# A minibinder against an archaeal PRC-barrel domain

The starting design, a 93-residue minibinder, sat with its fourth strand paired against a strand of its target, a PRC-barrel domain-containing protein from Candidatus Micrarchaeota. All structures and outcomes here were predicted rather than measured, and real binding may differ.

Target: MTMRLSRLYGMDIYSDAGKYLGRVIDLILDLEKGEVVRMTMQPLTTVSREEARKILREASVLYKNVKSVEDVVVVTKGTAAEKLMELPEEEVRGYGR

Starting binder: DPDESFVVARRPVRLGGYDFTVEFGPDPDEDDSDRLWVAVYLVGEGSLPLPPRLTLEVPKDPSPAERDRYAAAAARILVAVRRDEPVDISLSQ

The two are predicted to dock like this:
Amino acid sequence: MTMRLSRLYGMDIYSDAGKYLGRVIDLILDLEKGEVVRMTMQPLTTVSREEARKILREASVLYKNVKSVEDVVVVTKGTAAEKLMELPEEEVRGYGR
Amino acid sequence: DPDESFVVARRPVRLGGYDFTVEFGPDPDEDDSDRLWVAVYLVGEGSLPLPPRLTLEVPKDPSPAERDRYAAAAARILVAVRRDEPVDISLSQ
């Protein structure tokens, strides 16, 4: 599969709740499958094995978990959307206010 | 290895007018031990302030020919990233 990987570097990553998680710094690829496996938000070079494990655990995302349909990872359904769905109609501001 | 990095082998690769360092090491999570990491990055002879980086997950215990293929693939992909070009991210040789 042909990809323009340059566009992933520097992308902002948000959770589906709208929390900013970080920016893409490094990519991990599986060449046998021709897929991006993981994106990290900290560089992996010249770090100890323990630091690399920490980065994978705490500062990376699996590519398969990306929900964006654009070149930017954007999740609009989050706290604000959930609050609106949970609010009574009077909070929608159309209830005579 | 001066920083106790996960690198067990290192080789230079020159491609597309760039110099790369390609480093081979075990997956840093040794409990998931069936994969090898191949990290590739530009050597500072380019004009880039901080070059993009790439890590590959490949099967453990590659033959010398497979190592050459992985290093060449990693360098080819980074050249395409550097040039903002589409690239096939599968092994193609």
């Amino acid at each position: 599969m042909t990809m323009r990987l340059s566009r992933l570097y520097g992308m902002d990553i948000y959770s589906d709740a709208g929390k900013y998680l970080g920016r893409v710094i490094d990519l991990i690829l599986d060449l046998e499958k021709g897929e991006v496996v993981r994106m990290t938000m900290q560089p992996l070079t010249t770090v100890s094995r323990e630091e690399a494990r920490k980065i994978l655990r705490e500062a990376s995302v699996l590519y398969k978990n990306v929900k964006s349909v654009e070149d930017v990872v954007v999740v609009t359904k989050g706290t604000a959307a959930e609050k609106l769905m949970e609010l009574p109609e009077e909070e929608v501001r159309g209830y005579g206010r | 290895d001066p920083d106790e990095s996960f690198v067990v082998a290192r080789r230079p690769v020159r491609l597309g007018g760039y110099d790369f360092t390609v480093e081979f090491g075990p997956d840093p999570d040794e409990d998931d031990s069936d994969r090898l990491w191949v990290a590739v990055y530009l050597v500072g002879e380019g004009s880039l302030p901080l070059p993009p980086r790439l890590t590959l997950e490949v099967p453990k215990d590659p033959s010398p020919a497979e190592r050459d293929r992985y290093a060449a693939a990693a360098a080819r992909i980074l050249v395409a990233v550097r040039r903002d070009e589409p690239v096939d991210i599968s092994l193609s040789q």

Binder Thr55 and Leu57's predecessor Glu57 made backbone hydrogen bonds along the target's Leu27–Leu29 stretch. On one side, the binder's third strand reached target Leu44 and Thr45. On the other, its helix and C-terminal loop covered target Leu29 and the target's N-terminus. All mutations below were on the binder.

## The paired strand and the C-terminal side

Mutant 1 combined p.Thr55Val and p.Pro86Glu. Thr55 paired with target Leu27 and Leu29 and rested on Ile28, while Pro86 lay against target Arg4. Predicted affinity roughly matched the starting design, which remained the current lead. Val55, also β-branched and suited to a strand, kept the same contacts. Glu86 added a hydrogen bond to target Thr2, but binder Tyr41 left target Thr45.

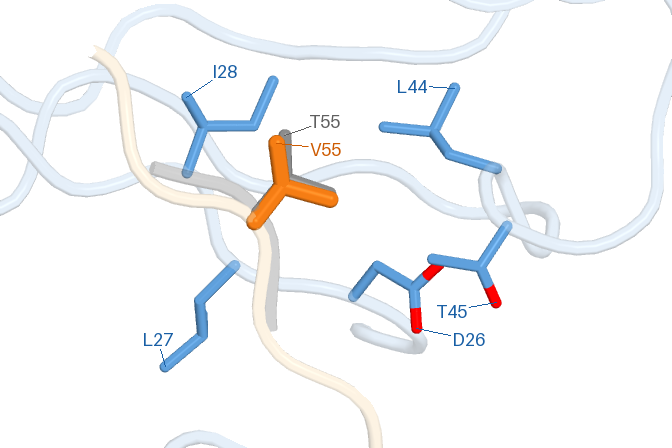
p.Thr55Val near target Leu27 and Ile28, with the old side chain gray, the new one orange and target residues blue. These views use one predicted model apiece and draw its polar contacts as dashes; the discussion ignores those that don't recur across predictions.

Mutant 2 paired p.Thr55Val with p.Val87His. Val87 made a backbone hydrogen bond with target Met3 and touched Leu5. For predicted binding, the pair was detrimental, and no reliable placement emerged. Since Val55 had been tolerated before, suspicion fell on the polar histidine beside a hydrophobic target residue.

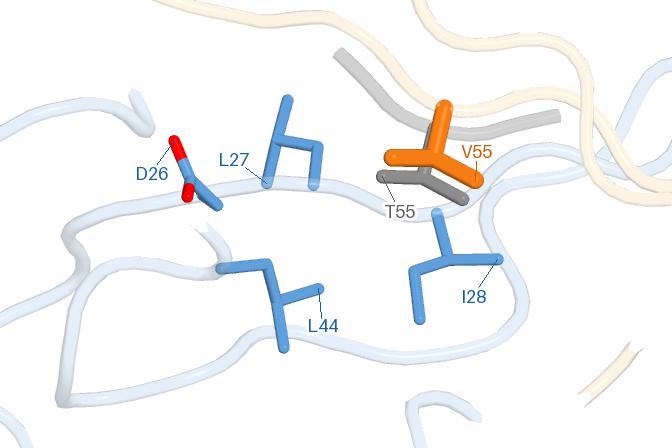
p.Thr55Val with target Asp26, Leu27, Ile28 and Leu44.

Mutant 3 carried p.Leu91Tyr, where the leucine met target Leu31 through both packing and a backbone hydrogen bond. This form was predicted to grip about as tightly and was not kept. Tyrosine preserved the packing but lost the bond, perhaps offset by new contacts elsewhere with target Arg7 and Arg49.

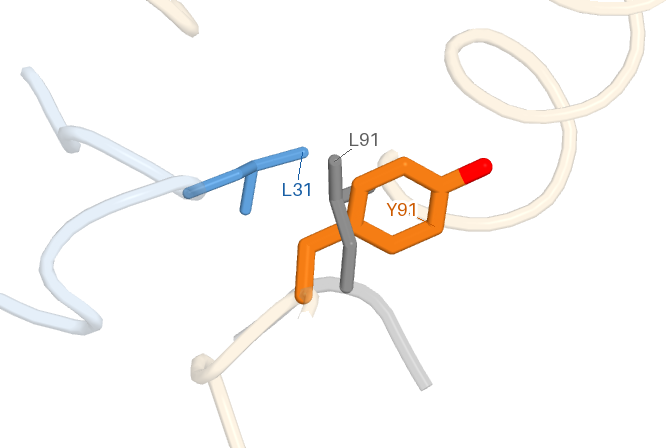
p.Leu91Tyr beside target Leu31.

Mutant 4 combined p.Val81His and p.Glu85Asp. Val81 nestled against target Leu5, Ser6 and Tyr9, whereas Glu85 only grazed target Met3 and Arg4. The sequence was predicted to bind far more loosely, and its position on the target was uncertain. A bulky polar ring in Val81's snug site seemed the likelier cause, though neither change was tested alone.

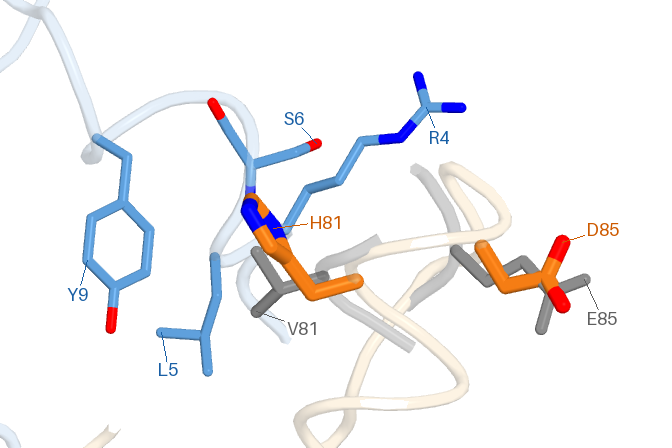
p.Val81His and p.Glu85Asp by target Arg4, Leu5, Ser6 and Tyr9.

## The loops at either end of the interface

Mutant 5 carried p.Phe6Trp, at a loop position that only brushed target Leu44, Val47 and Arg49. Predicted affinity increased, and this became the current lead. Trp6 lay against target Val47 and Arg49 and hydrogen-bonded to the target's Leu44 backbone. The larger ring probably closed a gap while supplying an NH donor that phenylalanine lacks. Binder Glu4 also gained a backbone bond with target Arg49, and Asp84 a salt bridge with target Arg7.

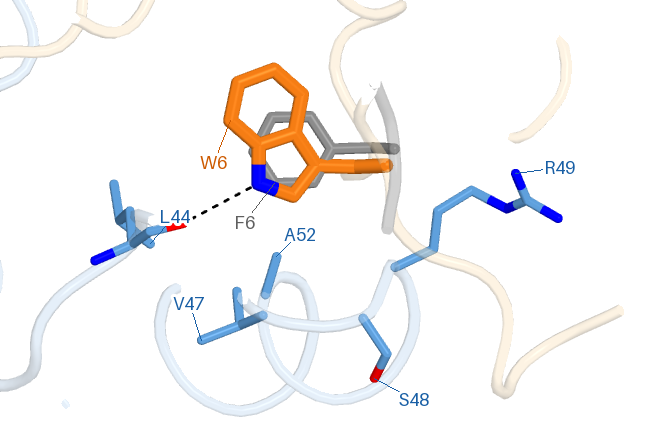
p.Phe6Trp among target Leu44, Val47 and Arg49.

Mutant 6 carried p.Asp84Trp. Asp84 formed salt bridges with target Arg4 and Arg7, a backbone bond to Arg4 and a hydrogen bond to Ser6. The mutation was detrimental to predicted binding. Trp84 kept the backbone bond and leaned on target Ser6 and Arg7, but packing apparently could not replace a carboxylate between arginines.

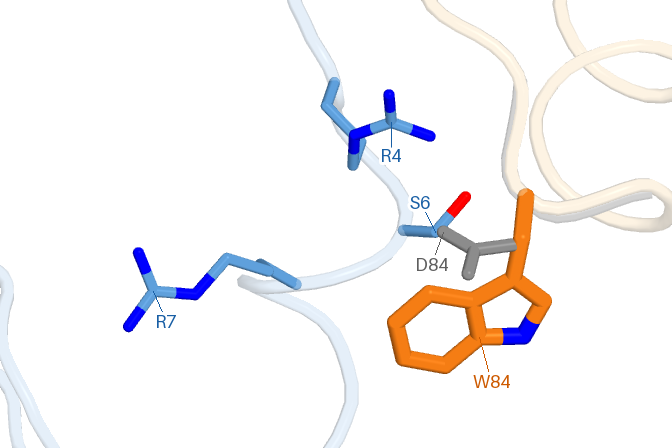
p.Asp84Trp facing target Arg4, Ser6 and Arg7.

Mutant 7 changed the same aspartate with p.Asp84Tyr and added p.Glu23Trp, at a residue that skimmed target Thr46. This form was predicted to grip less tightly. Trp23 settled on target Thr46, but Tyr84 made no salt bridges, and binder Trp6 lost its hydrogen bond. The result again fitted a preference for negative charge at position 84.

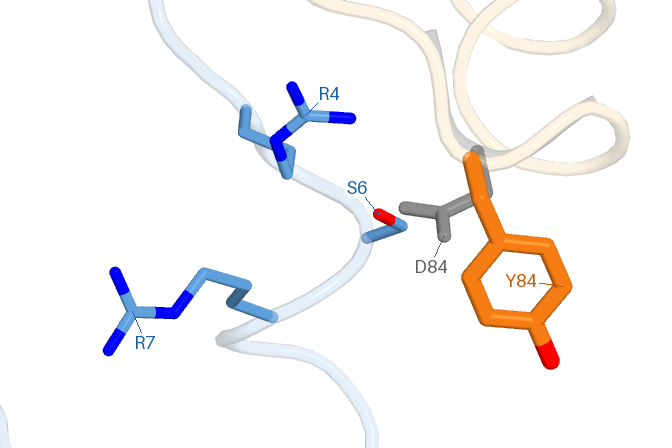
p.Asp84Tyr facing target Arg4, Ser6 and Arg7.

Mutant 8 combined p.Glu23Val, at that same marginal site, with p.Pro52Val, where the proline rested on target Tyr9. The sequence was predicted to bind more loosely. Val23 had no lasting contact, and Val52 still touched target Tyr9. Binder Arg35 lost its salt bridges to target Asp30 and Glu32, but the local contacts did not explain why.

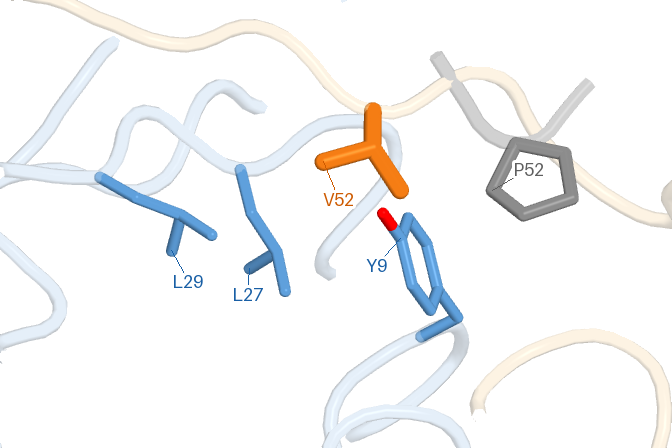
p.Pro52Val near target Tyr9, Leu27 and Leu29, with the old binder overlaid on the new pose.

Mutant 9 combined the reversion p.Trp6Phe with p.Val87Ile. Trp6 engaged target Leu44, Val47 and Arg49, and Val87 bonded to the target's Met3 backbone. Predicted affinity decreased. Ile87 kept its bond, while Phe6 retained only target Arg49, and the accompanying gains at binder Glu4 and Asp84 disappeared. This mirrored mutant 5, pointing to the lost tryptophan.

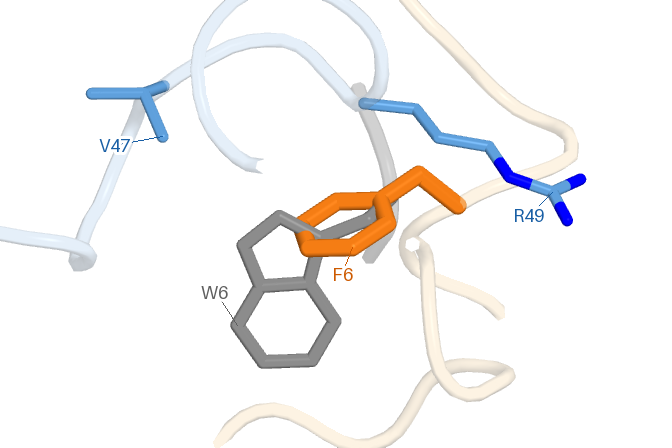
p.Trp6Phe near target Val47 and Arg49, with the old binder overlaid on the new pose.

## The helix and the charged margins

Mutant 10 combined p.Asp1Glu and p.Ile77Gln. Asp1 made a backbone hydrogen bond to target Arg49, and Ile77, in the helix, pressed on target Leu29. For predicted binding, the pair was severely detrimental, leaving no trustworthy pose. A polar amide probably suited this hydrophobic cluster poorly, although Glu1 may have contributed.

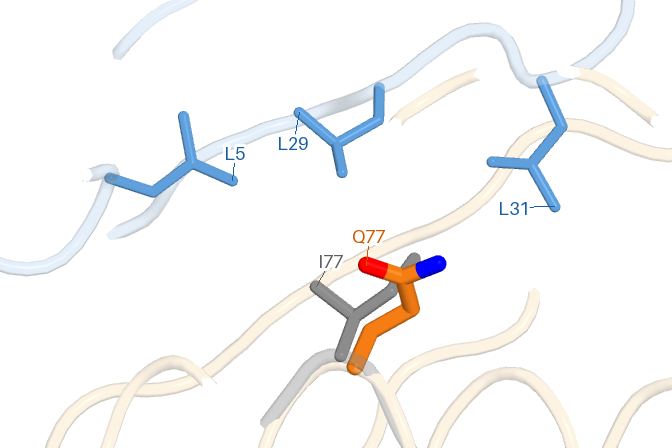
p.Ile77Gln beside target Leu5, Leu29 and Leu31.

Mutant 11 combined p.Glu4Tyr and p.Glu30Arg. Glu4 held target Arg49 through a backbone bond and a salt bridge, while Glu30 hardly reached target Arg53. This form was predicted to grip less tightly. Both new residues made only glancing contact, and Glu4's bonds were gone. Making the binder more positive near an arginine-rich target helix may have hurt.

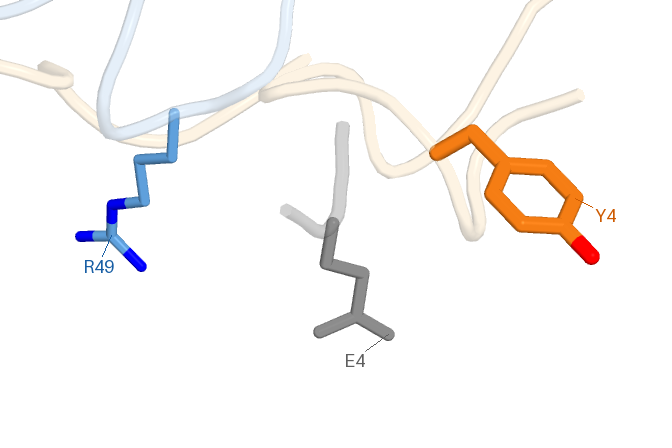
p.Glu4Tyr near target Arg49.

## The binder's sheet and neighbouring loops

Mutant 12 carried p.Glu57Leu. Glu57 paired with the backbone of target Leu29 but sat close to the like-charged target Asp30. The sequence was predicted to bind with roughly unchanged tightness, so the current lead stayed. Leu57 removed that charge, packed on target Ile28 and added a backbone bond with target Leu31. Losses elsewhere, including binder Glu4's bond to target Arg49, may have cancelled the benefit.

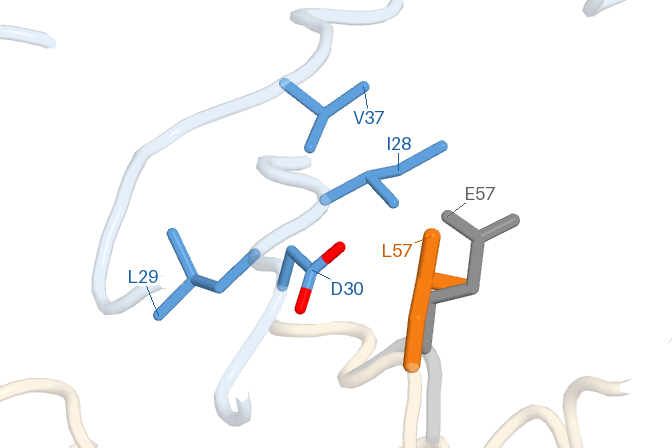
p.Glu57Leu among target Ile28, Leu29, Asp30 and Val37.

Mutant 13 combined p.Tyr41Phe and p.Asp84Ile. Tyr41 lay on target Thr45, and Asp84 engaged target Arg4, Ser6 and Arg7. Predicted affinity fell sharply. Phe41 kept its packing, but Ile84 scarcely reached the target and lacked even the backbone bond that Trp84 and Tyr84 had preserved. That could explain the steeper drop, though the missing Tyr41 hydroxyl could not be excluded.

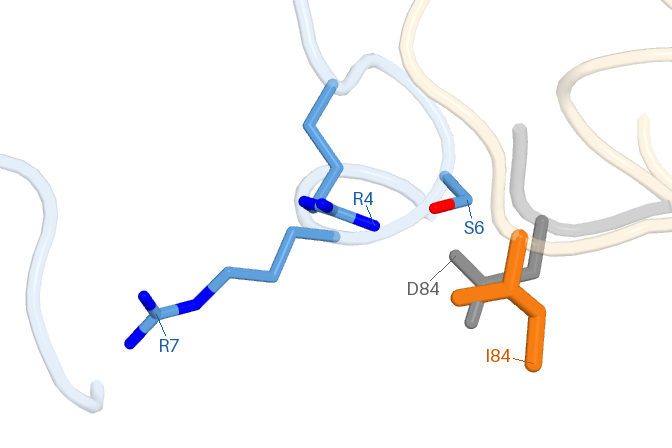
p.Asp84Ile facing target Arg4, Ser6 and Arg7.

Mutant 14 combined p.Arg53Glu with p.Glu57Leu, again replacing the glutamate near target Asp30. Arg53 hydrogen-bonded to target Tyr9 and Thr45 and touched Pro43. The pair was beneficial to predicted binding and became the current lead. Glu53 kept those contacts and added a hydrogen bond to the target's Leu44 backbone, while Leu57 behaved as before. Because Leu57 alone had been neutral, Glu53 seemed to make the difference, at least in its company. Accepting a bond from a backbone NH, which an arginine side chain cannot do, may have outweighed the nearby negative charge of target Asp26.

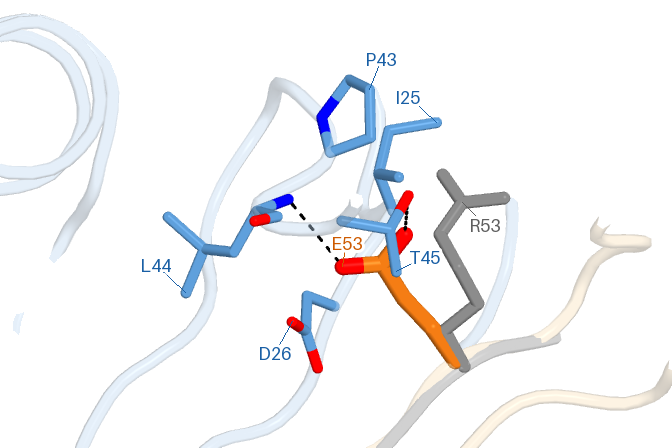
p.Arg53Glu among target Asp26, Pro43, Leu44 and Thr45.

Mutant 15 combined p.Glu4Tyr and p.Asp31Trp. In this lead, Glu4 merely brushed target Ser48, and Asp31 formed a salt bridge with target Arg49. This form was predicted to grip about as tightly and was set aside. Tyr4 stayed peripheral, while Trp31 packed on target Arg49, possibly making up for the lost salt bridge.

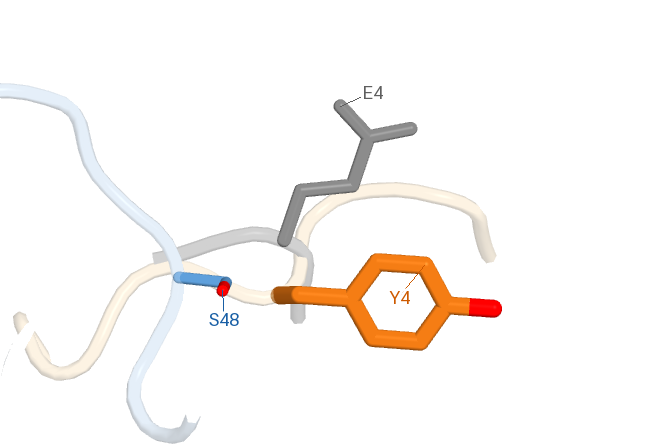
p.Glu4Tyr near target Ser48.

Mutant 16 combined p.Glu30Pro and p.Ala39His, at positions with no consistent target contact. The sequence was predicted to bind more tightly and became the current lead. His39 reached from the third strand to pack on target Leu44 and hydrogen-bond to Thr45, while Pro30 only grazed target Arg53. Binder Trp37 gained packing on target Leu44 and Ala52, and Glu53 paired with the target's Ile25 backbone. Histidine may have filled empty space and proline may have stiffened its loop, but their effects were not separated.

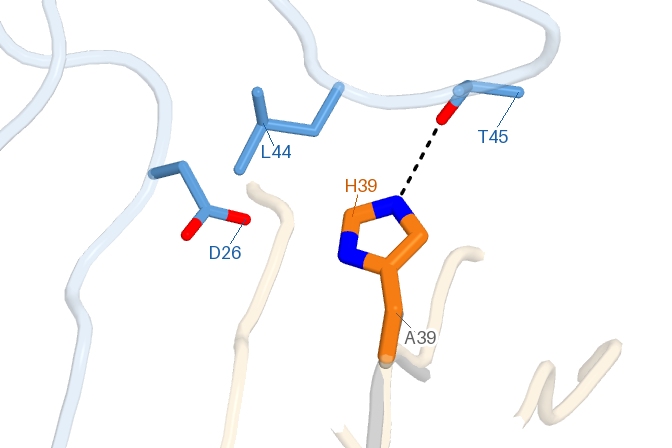
p.Ala39His near target Asp26, Leu44 and Thr45.

Mutant 17 combined p.Asp1Glu and p.Thr55His. Asp1 made its backbone bond to target Arg49, and Thr55 now hydrogen-bonded to target Asp26 besides its strand contacts. Predicted affinity decreased. Glu1 lost contact, while His55 kept threonine's interactions and reached target Leu44. Binder His39 and Trp6 both lost their hold on that leucine, suggesting crowding, though Glu1 could also have been responsible.

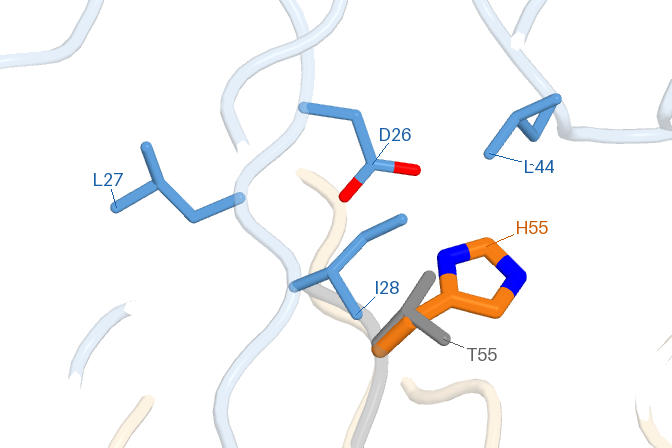
p.Thr55His among target Asp26, Leu27, Ile28 and Leu44.

## The whole interface

The best design was mutant 16, carrying p.Phe6Trp, p.Glu30Pro, p.Ala39His, p.Arg53Glu and p.Glu57Leu. It was predicted to bind far better than the start, with a confidently modelled interface.

Final binder: DPDESWVVARRPVRLGGYDFTVEFGPDPDPDDSDRLWVHVYLVGEGSLPLPPELTLLVPKDPSPAERDRYAAAAARILVAVRRDEPVDISLSQ

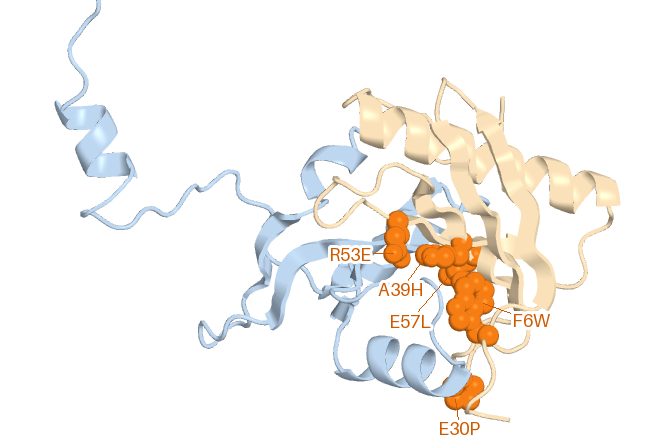
The final complex, with the target pale blue, the binder pale orange and side chains that differ from the start as orange spheres.

The predictions favored a binder strand, residues 53–57, paired along target Ile25–Leu29, with a compact β-branched residue at 55. Hydrophobic binder residues Leu54, Leu56, Ile77, Val81, Val87 and Ile89 covered the patch around target Leu5 and Leu29. The improved designs all added contacts at the target's Leu44–Thr45 loop, using side chains that could both pack and hydrogen-bond: Trp6, His39 and Glu53, the last tested only with Leu57. Position 84 favored aspartate, facing target Arg4, Ser6 and Arg7.

The predictions argued against uncharged replacements at 84 and phenylalanine at 6. Less certainly, since these came from paired mutations, they disfavored polar residues at 77, 81 and 87, a bulky ring at 55, and added positive charge near target Arg49 and Arg53.